# Designing a minibinder for a Mycolicibacterium GGDEF domain

The target, a GGDEF domain-containing protein from Mycolicibacterium (possibly one domain of it): MVADIDHFKAVNDTAGHSGGDKVLIAFARVLIDAVGDGQPVGRIGGEEFAVLLAGTGLDAAVACAENIRTRVSAQTVDLSGGIASFTASFGIASGAAQSQLTHLVESADKALYKAKAAGRNQVSVGY

The starting binder, 63 residues long: MFSPEQQKQIIEFFKFLRKEQIKNGFPKPKDPKGKEIFRKAQEKFPDNPEIQELIKKILLKGD

Predicted starting complex, target first:
């Protein structure tokens, strides 16, 4: 699973990089809390995170991503002069169909792009 | 499909990444602290080409 903060450039443009950092930390905290203690999570880009859901079927992975998505949309962040909320988009790919790690991440990134193109704030599955 | 050993090392890599990134406030991969975390990961998994290739892509990727 890969996740990307929706409209993160707009957050930085409006609230500065410190505002963007607050949103990023809030997002990271939701990911960590949702997947559980010690589970494999990492920042792999400026606004992109990866989560490995080992031993998880595709339906359970989608349910996990939907739970995270809902929790993210319920977050509020204190940005300069106000409270803000944000959303994220998610792409899921299965390791069962891949034998190269970069191709697995690429498949999840393609699914993520579909989620963004379809209106953001949603989960897409890649094959 | 990944072998059991590959799956184990990939899981260990992302667990290492989580631990180090939490300690350092989730630095951007291209920032000095971010790069150091990925360099440490390369040293921890020197014989895993899948992890090495992914790190290369992460560090070459634009913001």
């Amino acid at each position: 699973m890969v996740a990307d903060i929706d409209h993160f450039k707009a957050v930085n443009d409006t609230a500065g990089h410190s505002g963007g950092d607050k949103v990023l930390i809030a997002f990271a905290r939701v990911l960590i809390d949702a997947v559980g203690d010690g589970q494999p999570v990492g920042r792999i880009g400026g606004e992109e995170f990866a989560v490995l859901l080992a031993g998880t079927g595709l339906d359970a992975a989608v349910a996990c991503a939907e739970n995270i998505r809902t929790r993210v949309s319920a977050q509020t962040v204190d940005l300069s002069g106000g409270i803000a909320s944000f959303t994220a988009s998610f792409g899921i790919a299965s390791g069962a169909a891949q034998s190269q790690l970069t191709h697995l991440v690429e498949s999840a990134d393609k699914a993520l792009y579909k989620a963004k193109a379809a209106g953001r704030n949603q989960v897409s599955v890649g094959y | 499909m990944f072998s059991p050993e590959q799956q184990k090392q990939i899981i260990e890599f992302f667990k290492f990444l989580r631990k180090e990134q939490i300690k350092n406030g989730f630095p951007k991969p291209k920032d000095p602290k971010g790069k150091e975390i990925f360099r440490k990961a390369q040293e921890k998994f020197p014989d895993n080409p899948e992890i090495q290739e992914l790190i290369k892509k992460i560090l070459l990727k634009g913001d």

The site centers on the target's Val41–Arg43 strand and flanking loops, between a helix bearing Ala28 and Ile32 and another beginning at Leu101. All structures and outcomes here are computed, with no laboratory measurement behind them. Each round mutates the incumbent, the best design so far, and is judged against it. Mutated residues always belong to the binder, and their contact partners to the target.

Round 1. Isoleucine 10 to tryptophan and arginine 18 to methionine alter the first helix. Ile10 touches Leu101, while Arg18 lies against Ile32 and hydrogen-bonds to the backbone of Gly36, Gln39 and Val41. The result is a large predicted loss. Trp10 adds contact with Ser99 and Gln100, but Met18 only rests on Pro40 and Val41. Its side chain cannot donate hydrogen bonds, a likely cost, though the tryptophan may contribute.

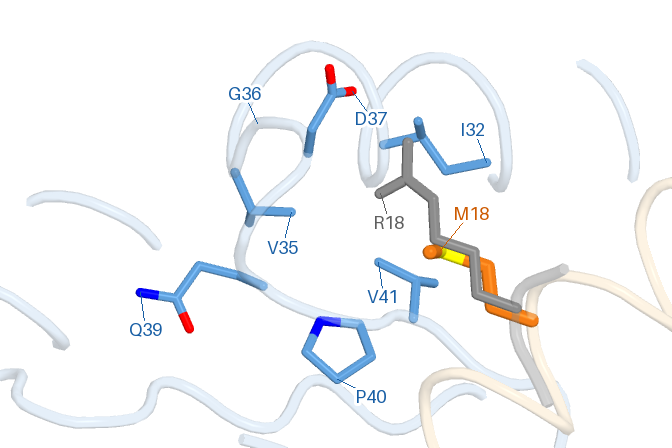
Arginine 18 to methionine near target Ile32, Gly36 and Gln39, with the old side chain gray, the new orange and target residues blue. The close-ups each come from a single predicted structure, whose polar contacts are dashed; only those that persist from model to model count as bonds in the text.

Round 2. The mutations are lysine 15 to arginine, glycine 25 to glutamate and phenylalanine 26 to tryptophan. Lys15 lies on Pro40, Gly25 grazes Ile25, and Phe26 sits among Ile25, Ala28, Ile32 and Phe49. Predicted affinity increases, and all three are kept. Arg15 adds a hydrogen bond to the Gly38 backbone, Trp26 trades Ile25 for packing against Gly42 and Arg43, and Glu25 makes no lasting contact. The bond and the broader ring could each help.

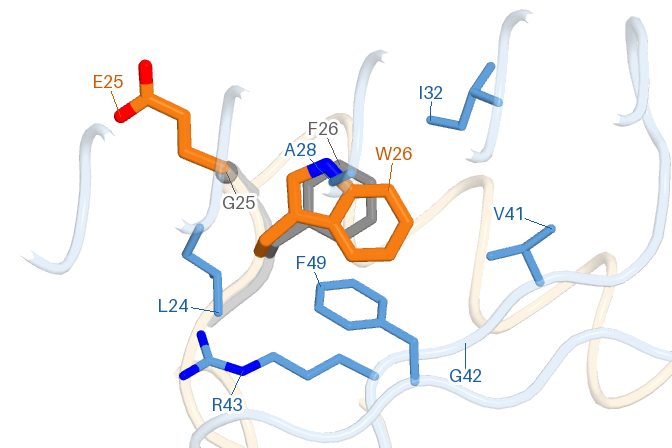
Phenylalanine 26 to tryptophan and glycine 25 to glutamate, with target Ala28, Ile32, Arg43 and Phe49.

Round 3. Phenylalanine 14 to leucine changes a residue touching Pro40 and Ala50; glutamate 50 to isoleucine changes one that meets Gln100 and bonds to the Leu101 backbone. The pair scores far below the incumbent. No reliable binding arrangement emerges, so the missing ring and the missing hydrogen-bond acceptor remain only suspects.

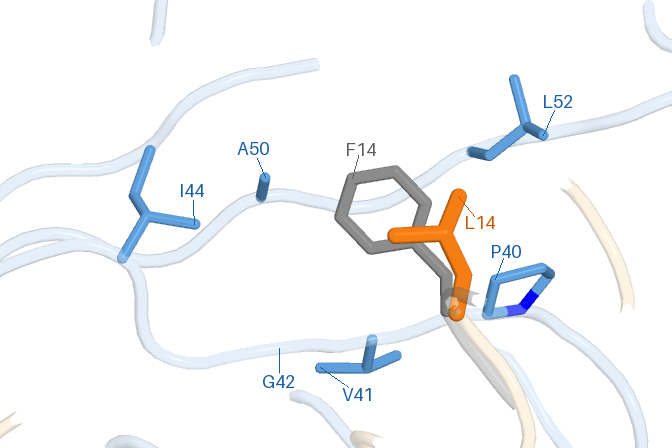
Phenylalanine 14 to leucine, with target Pro40, Ala50 and Leu52.

Round 4. This round combines methionine 1 to proline, leucine 54 to methionine and lysine 57 to tyrosine. Met1 makes a backbone bond with Gln98. In the third helix, Leu54 covers Leu101, Thr102 and Val105, and Lys57 forms a salt bridge with Glu106. The set brings a predicted gain and is carried forward. Pro1 makes only glancing contacts, Met54 keeps the same partners, and Tyr57 lies across Thr102 and Glu106. Ring packing may be worth more than an exposed salt bridge, but no mutation is isolated.

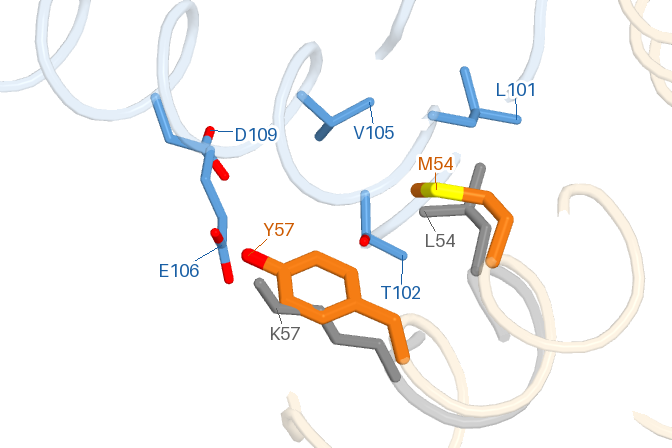
Leucine 54 to methionine and lysine 57 to tyrosine, with target Leu101, Thr102, Val105 and Glu106.

Round 5. Phenylalanine 2 to asparagine accompanies isoleucine 10 to tryptophan and lysine 28 to glutamate. Phe2 spans Gln98 through Leu101 and Leu104, Ile10 touches Leu101, and Lys28 meets Arg43. Predicted affinity decreases sharply. Asn2 bonds to the Gln98 and Ser99 backbone but leaves both leucines, Trp10 spreads to Gln100 and Leu104, and Glu28 adds Gly46. Lost nonpolar cover is a plausible cause, as is the bulk of Trp10, also present in round 1.

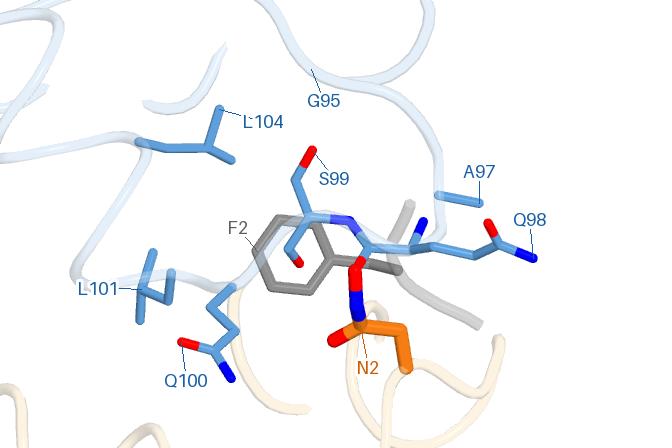
Phenylalanine 2 to asparagine, with target Gln98, Ser99, Leu101 and Leu104.

Round 6. The mutations are isoleucine 22 to leucine, glutamate 50 to alanine and aspartate 63 to asparagine. Ile22 touches Ile32, Glu50 bonds to the Leu101 backbone, and Asp63 brushes Gly45 and Gly46. The combination is computed to be unfavorable. Leu22 retains its contact and Asn63 has no stable partner. Ala50 hardly reaches Leu101, making the lost hydrogen bond the likeliest explanation.

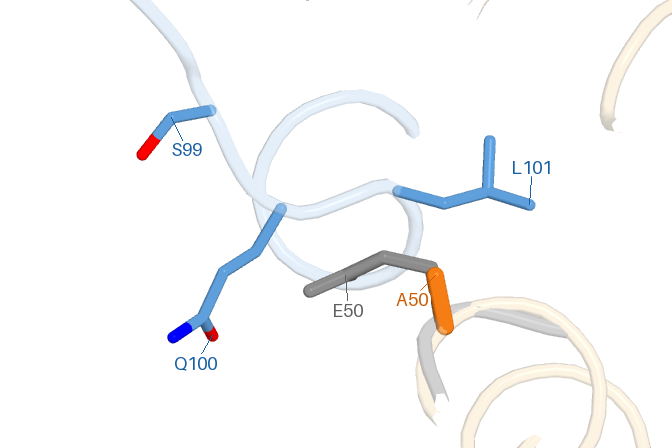
Glutamate 50 to alanine, with target Ser99, Gln100 and Leu101.

Round 7. Glutamate 50 to asparagine revisits the Leu101 backbone contact, alongside glycine 62 to lysine at a position with no regular partner. The design scores above the incumbent and replaces it. Asn50 bonds to the backbone of both Ser99 and Leu101, the binder's Phe2 gains a backbone bond with Gln98, and Lys62 stays free. An amide both donates and accepts hydrogen bonds, which probably suits this helix start, although Lys62 could act indirectly.

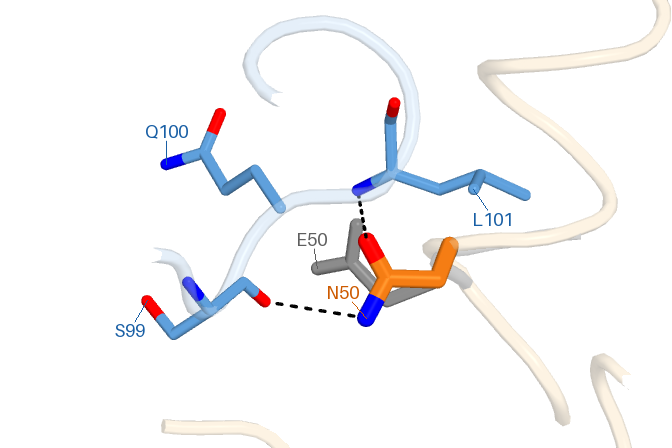
Glutamate 50 to asparagine, with target Ser99, Gln100 and Leu101.

Round 8. Tryptophan 26 to isoleucine, methionine 54 to lysine and isoleucine 58 to methionine come together. Trp26 fills the space by Ala28, Ile32 and Phe49, Met54 covers Leu101 and Val105, and Ile58 touches Ile44. A large predicted loss follows. The model finds no dependable placement for the binder; removing the ring or putting charge on a nonpolar patch might be responsible.

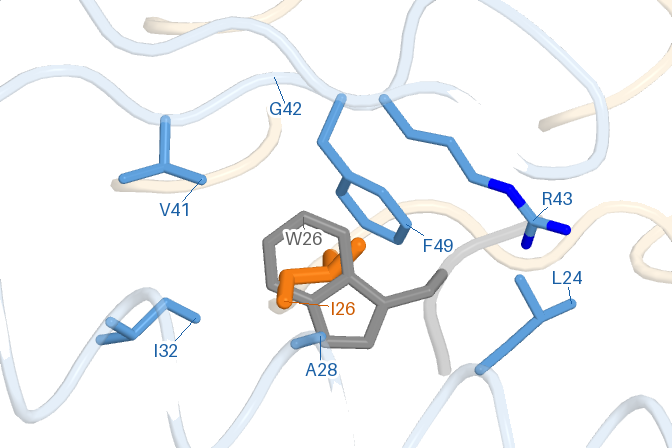
Tryptophan 26 to isoleucine, with target Ala28, Ile32 and Phe49.

Round 9. Arginine 15 to alanine and asparagine 50 to tyrosine replace residues bonded to the target backbone, the first at Gly38, the second at Ser99 and Leu101. Predicted affinity decreases greatly. Ala15 scarcely meets Pro40, Tyr50 touches only Gln100, and the binder's Phe2 loses Gln98 and Leu104. The vanished bonds probably outweigh a new salt bridge from binder Arg18 to Asp37.

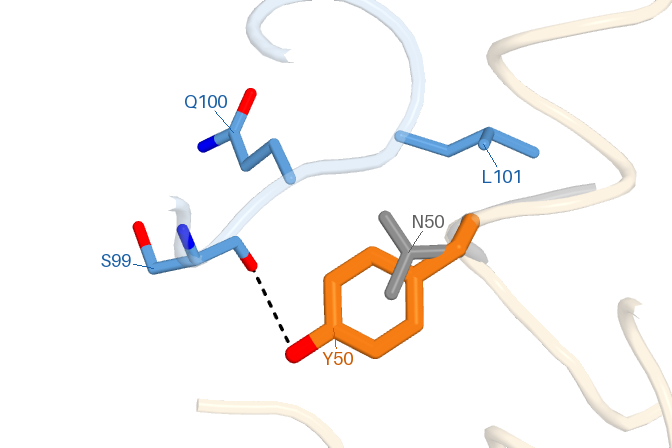
Asparagine 50 to tyrosine, with target Ser99, Gln100 and Leu101.

Round 10. Asparagine 50 to glutamine lengthens the amide bonded to Ser99 and Leu101, and glutamate 53 to aspartate shortens a side chain that skims Thr102. Predicted affinity is essentially unchanged, and the incumbent stays. Gln50 preserves both bonds and Asp53 remains peripheral, suggesting that either amide can serve.

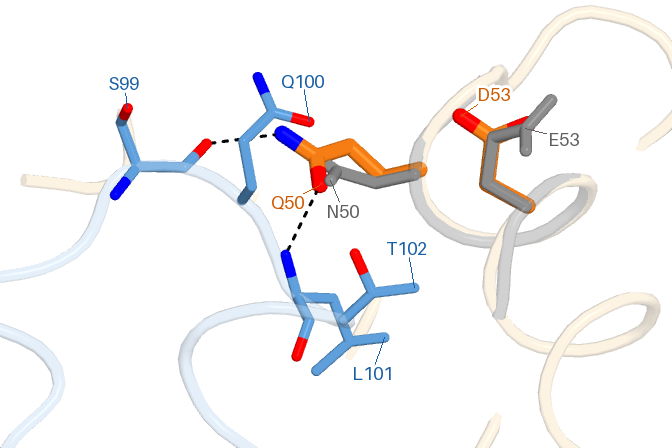
Asparagine 50 to glutamine and glutamate 53 to aspartate, with target Ser99 through Thr102.

Round 11. Isoleucine 58 to glutamine alters the contact with Ile44, and lysine 61 to tyrosine alters the salt-bridge partner of Glu48. The pair is computed to be strongly unfavorable. Gln58 only grazes Ile44, Tyr61 finds no partner, and the binder's Tyr57 leaves Glu106. Losing both nonpolar packing and charge pairing probably loosens this end of the binder.

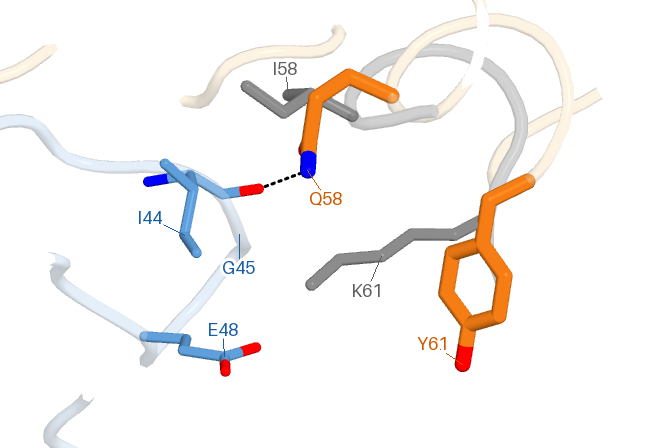
Isoleucine 58 to glutamine and lysine 61 to tyrosine, with target Ile44, Gly45 and Glu48.

Round 12. The mutations are phenylalanine 14 to isoleucine and lysine 61 to arginine. Phe14 now contacts Pro40, Ala50, Leu52 and Leu101, while Lys61 pairs with Glu48. The design scores below the incumbent. Arg61 bridges to both Glu48 and Asp109, but Ile14 gives up Ala50 and Leu101 while gaining Val41. As with leucine in round 3, a smaller side chain may fill this hollow poorly.

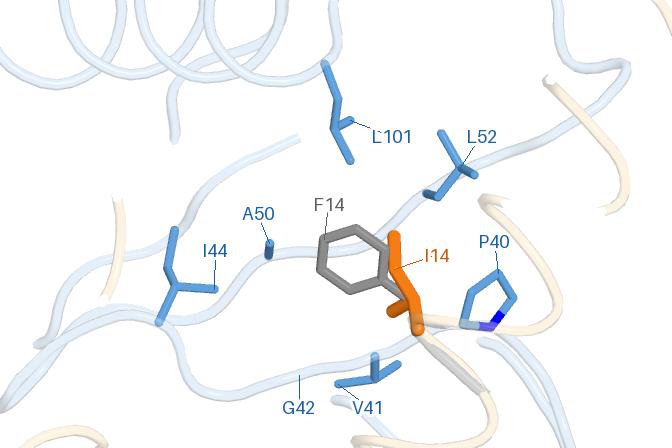
Phenylalanine 14 to isoleucine, with target Pro40, Ala50, Leu52 and Leu101.

Round 13. Asparagine 50 to glutamine, at the Ser99 and Leu101 backbone, is paired with tyrosine 57 to lysine, over Thr102 and Glu106. The predicted loss is large. Lys57 restores the Glu106 salt bridge, and Gln50 bonds only to Leu101. Since glutamine is tolerated in round 10, removal of the tyrosine ring is the likelier cause.

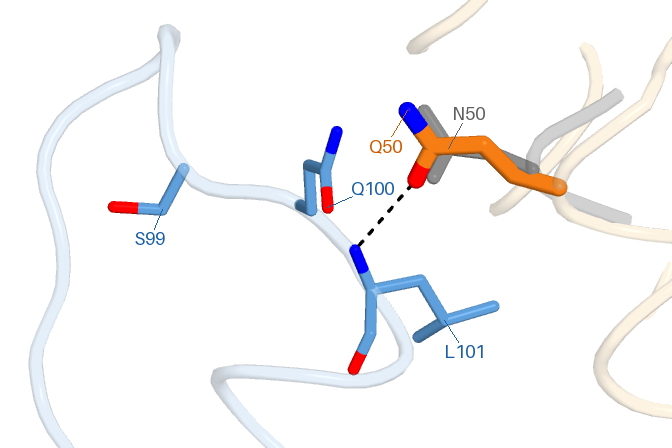
Asparagine 50 to glutamine, with target Ser99, Gln100 and Leu101.

Round 14. Glutamine 7 to asparagine, arginine 15 to lysine and proline 27 to aspartate are combined. Gln7 has no consistent contact, Arg15 bonds to Gly38, and Pro27 brushes Arg43. Predicted affinity decreases steeply. Asn7 gains a bond to the Ala97 backbone and Asp27 a salt bridge with Arg29, yet Lys15 only skims Gly38 and Pro40. Losing the arginine's bond, or the proline's stiffening of the loop, may outweigh those additions.

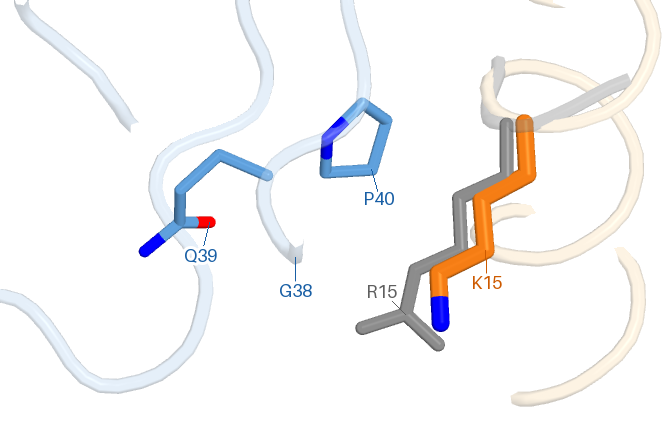
Arginine 15 to lysine, with target Gly38, Gln39 and Pro40.

Round 15. Proline 1 to glycine joins asparagine 50 to glutamine and isoleucine 58 to proline. Pro1 lightly touches the Gln98 loop, Asn50 bonds to Ser99 and Leu101, and Ile58 meets Ile44. The trio scores far below the incumbent. Gly1 bonds to Gln98, Gln50 keeps both bonds and Pro58 still touches Ile44, but binder Met54 and Tyr57 both lose Thr102. Proline plausibly distorts the third helix.

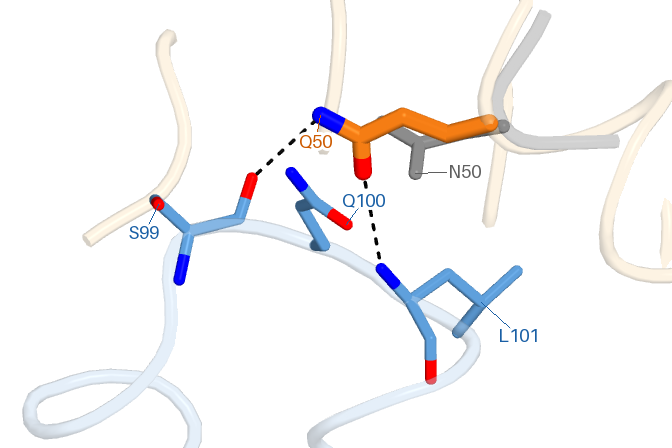
Asparagine 50 to glutamine, with target Ser99, Gln100 and Leu101.

Round 16. The mutations are glutamate 25 to isoleucine, proline 29 to phenylalanine and tyrosine 57 to histidine. Glu25 grazes Ile25, Pro29 lies along Arg43 to Gly45, and Tyr57 covers Thr102 and Glu106. Together they are computed to be highly unfavorable. Phe29 keeps the proline's partners, the other new residues hold none, and binder Gln21 and Trp26 slip off Gly42. Both a shifted loop and the lost tyrosine packing could contribute.

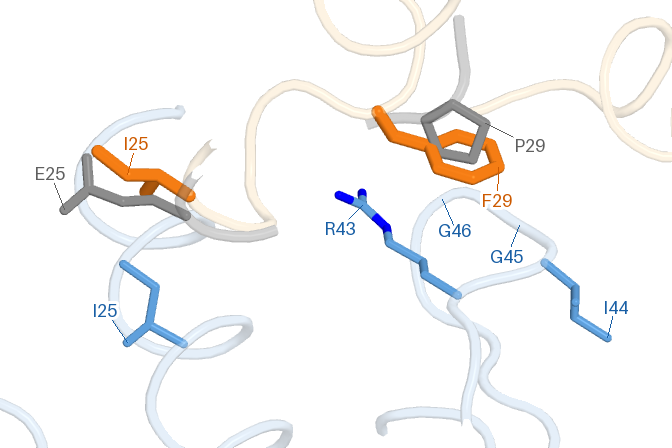
Proline 29 to phenylalanine and glutamate 25 to isoleucine near target Ile25, Arg43 and Ile44, with the old binder overlaid on the new pose.

Round 17. Arginine 15 to glutamate, arginine 18 to alanine and isoleucine 58 to methionine are made together. The arginines bond to the backbone between Gly36 and Val41, and Ile58 touches Ile44. The outcome is a large predicted loss. Met58 retains its contact, but Glu15 merely rests on Pro40 and Ala18 hardly reaches the target. Stripping this loop of its hydrogen-bond partners is the probable reason.

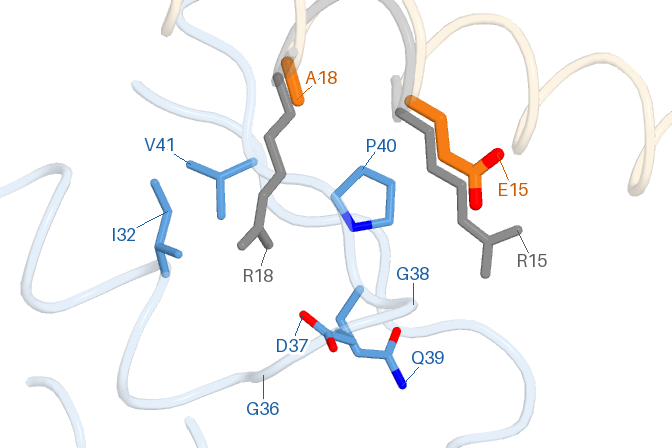
Arginine 18 to alanine and arginine 15 to glutamate, with target Gly36 through Val41.

The best design is that of round 7, which includes the mutations of rounds 2 and 4. It scores far above the start, with a confidently predicted interface.

Its sequence: PFSPEQQKQIIEFFRFLRKEQIKNEWPKPKDPKGKEIFRKAQEKFPDNPNIQEMIKYILLKKD

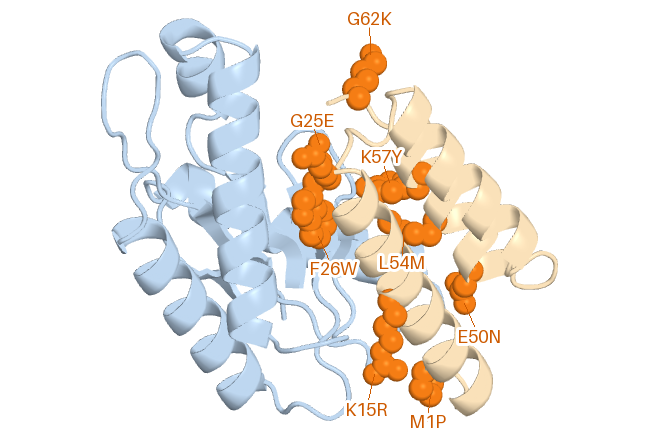
The final complex, with the target pale blue, the binder pale orange and side chains that differ from the start as orange spheres.

Because mutations come in groups, preferences at single positions are inferences. The predictions favor aromatic binder residues on the target's nonpolar surfaces: Phe2 by Leu101 and Leu104, Phe14 by Pro40 and Leu52, Trp26 by Ile32 and Phe49, and Tyr57 across Thr102 and Glu106. Around these, they favor aliphatic side chains at binder positions 10, 22, 54 and 58.

Exposed target backbone is best met, in these models, by Arg15 and Arg18 at the Gly36–Gln39 loop and by an amide at position 50 near Ser99 and Leu101. Binder Gln21 also bonds to the Arg43 backbone, and a positive charge at 61 pairs with Glu48.

The predictions disfavor designs that shrink the aromatic anchors, remove the backbone-binding groups, put tryptophan at position 10 or insert proline into the third helix. New salt bridges do not appear to repay such changes.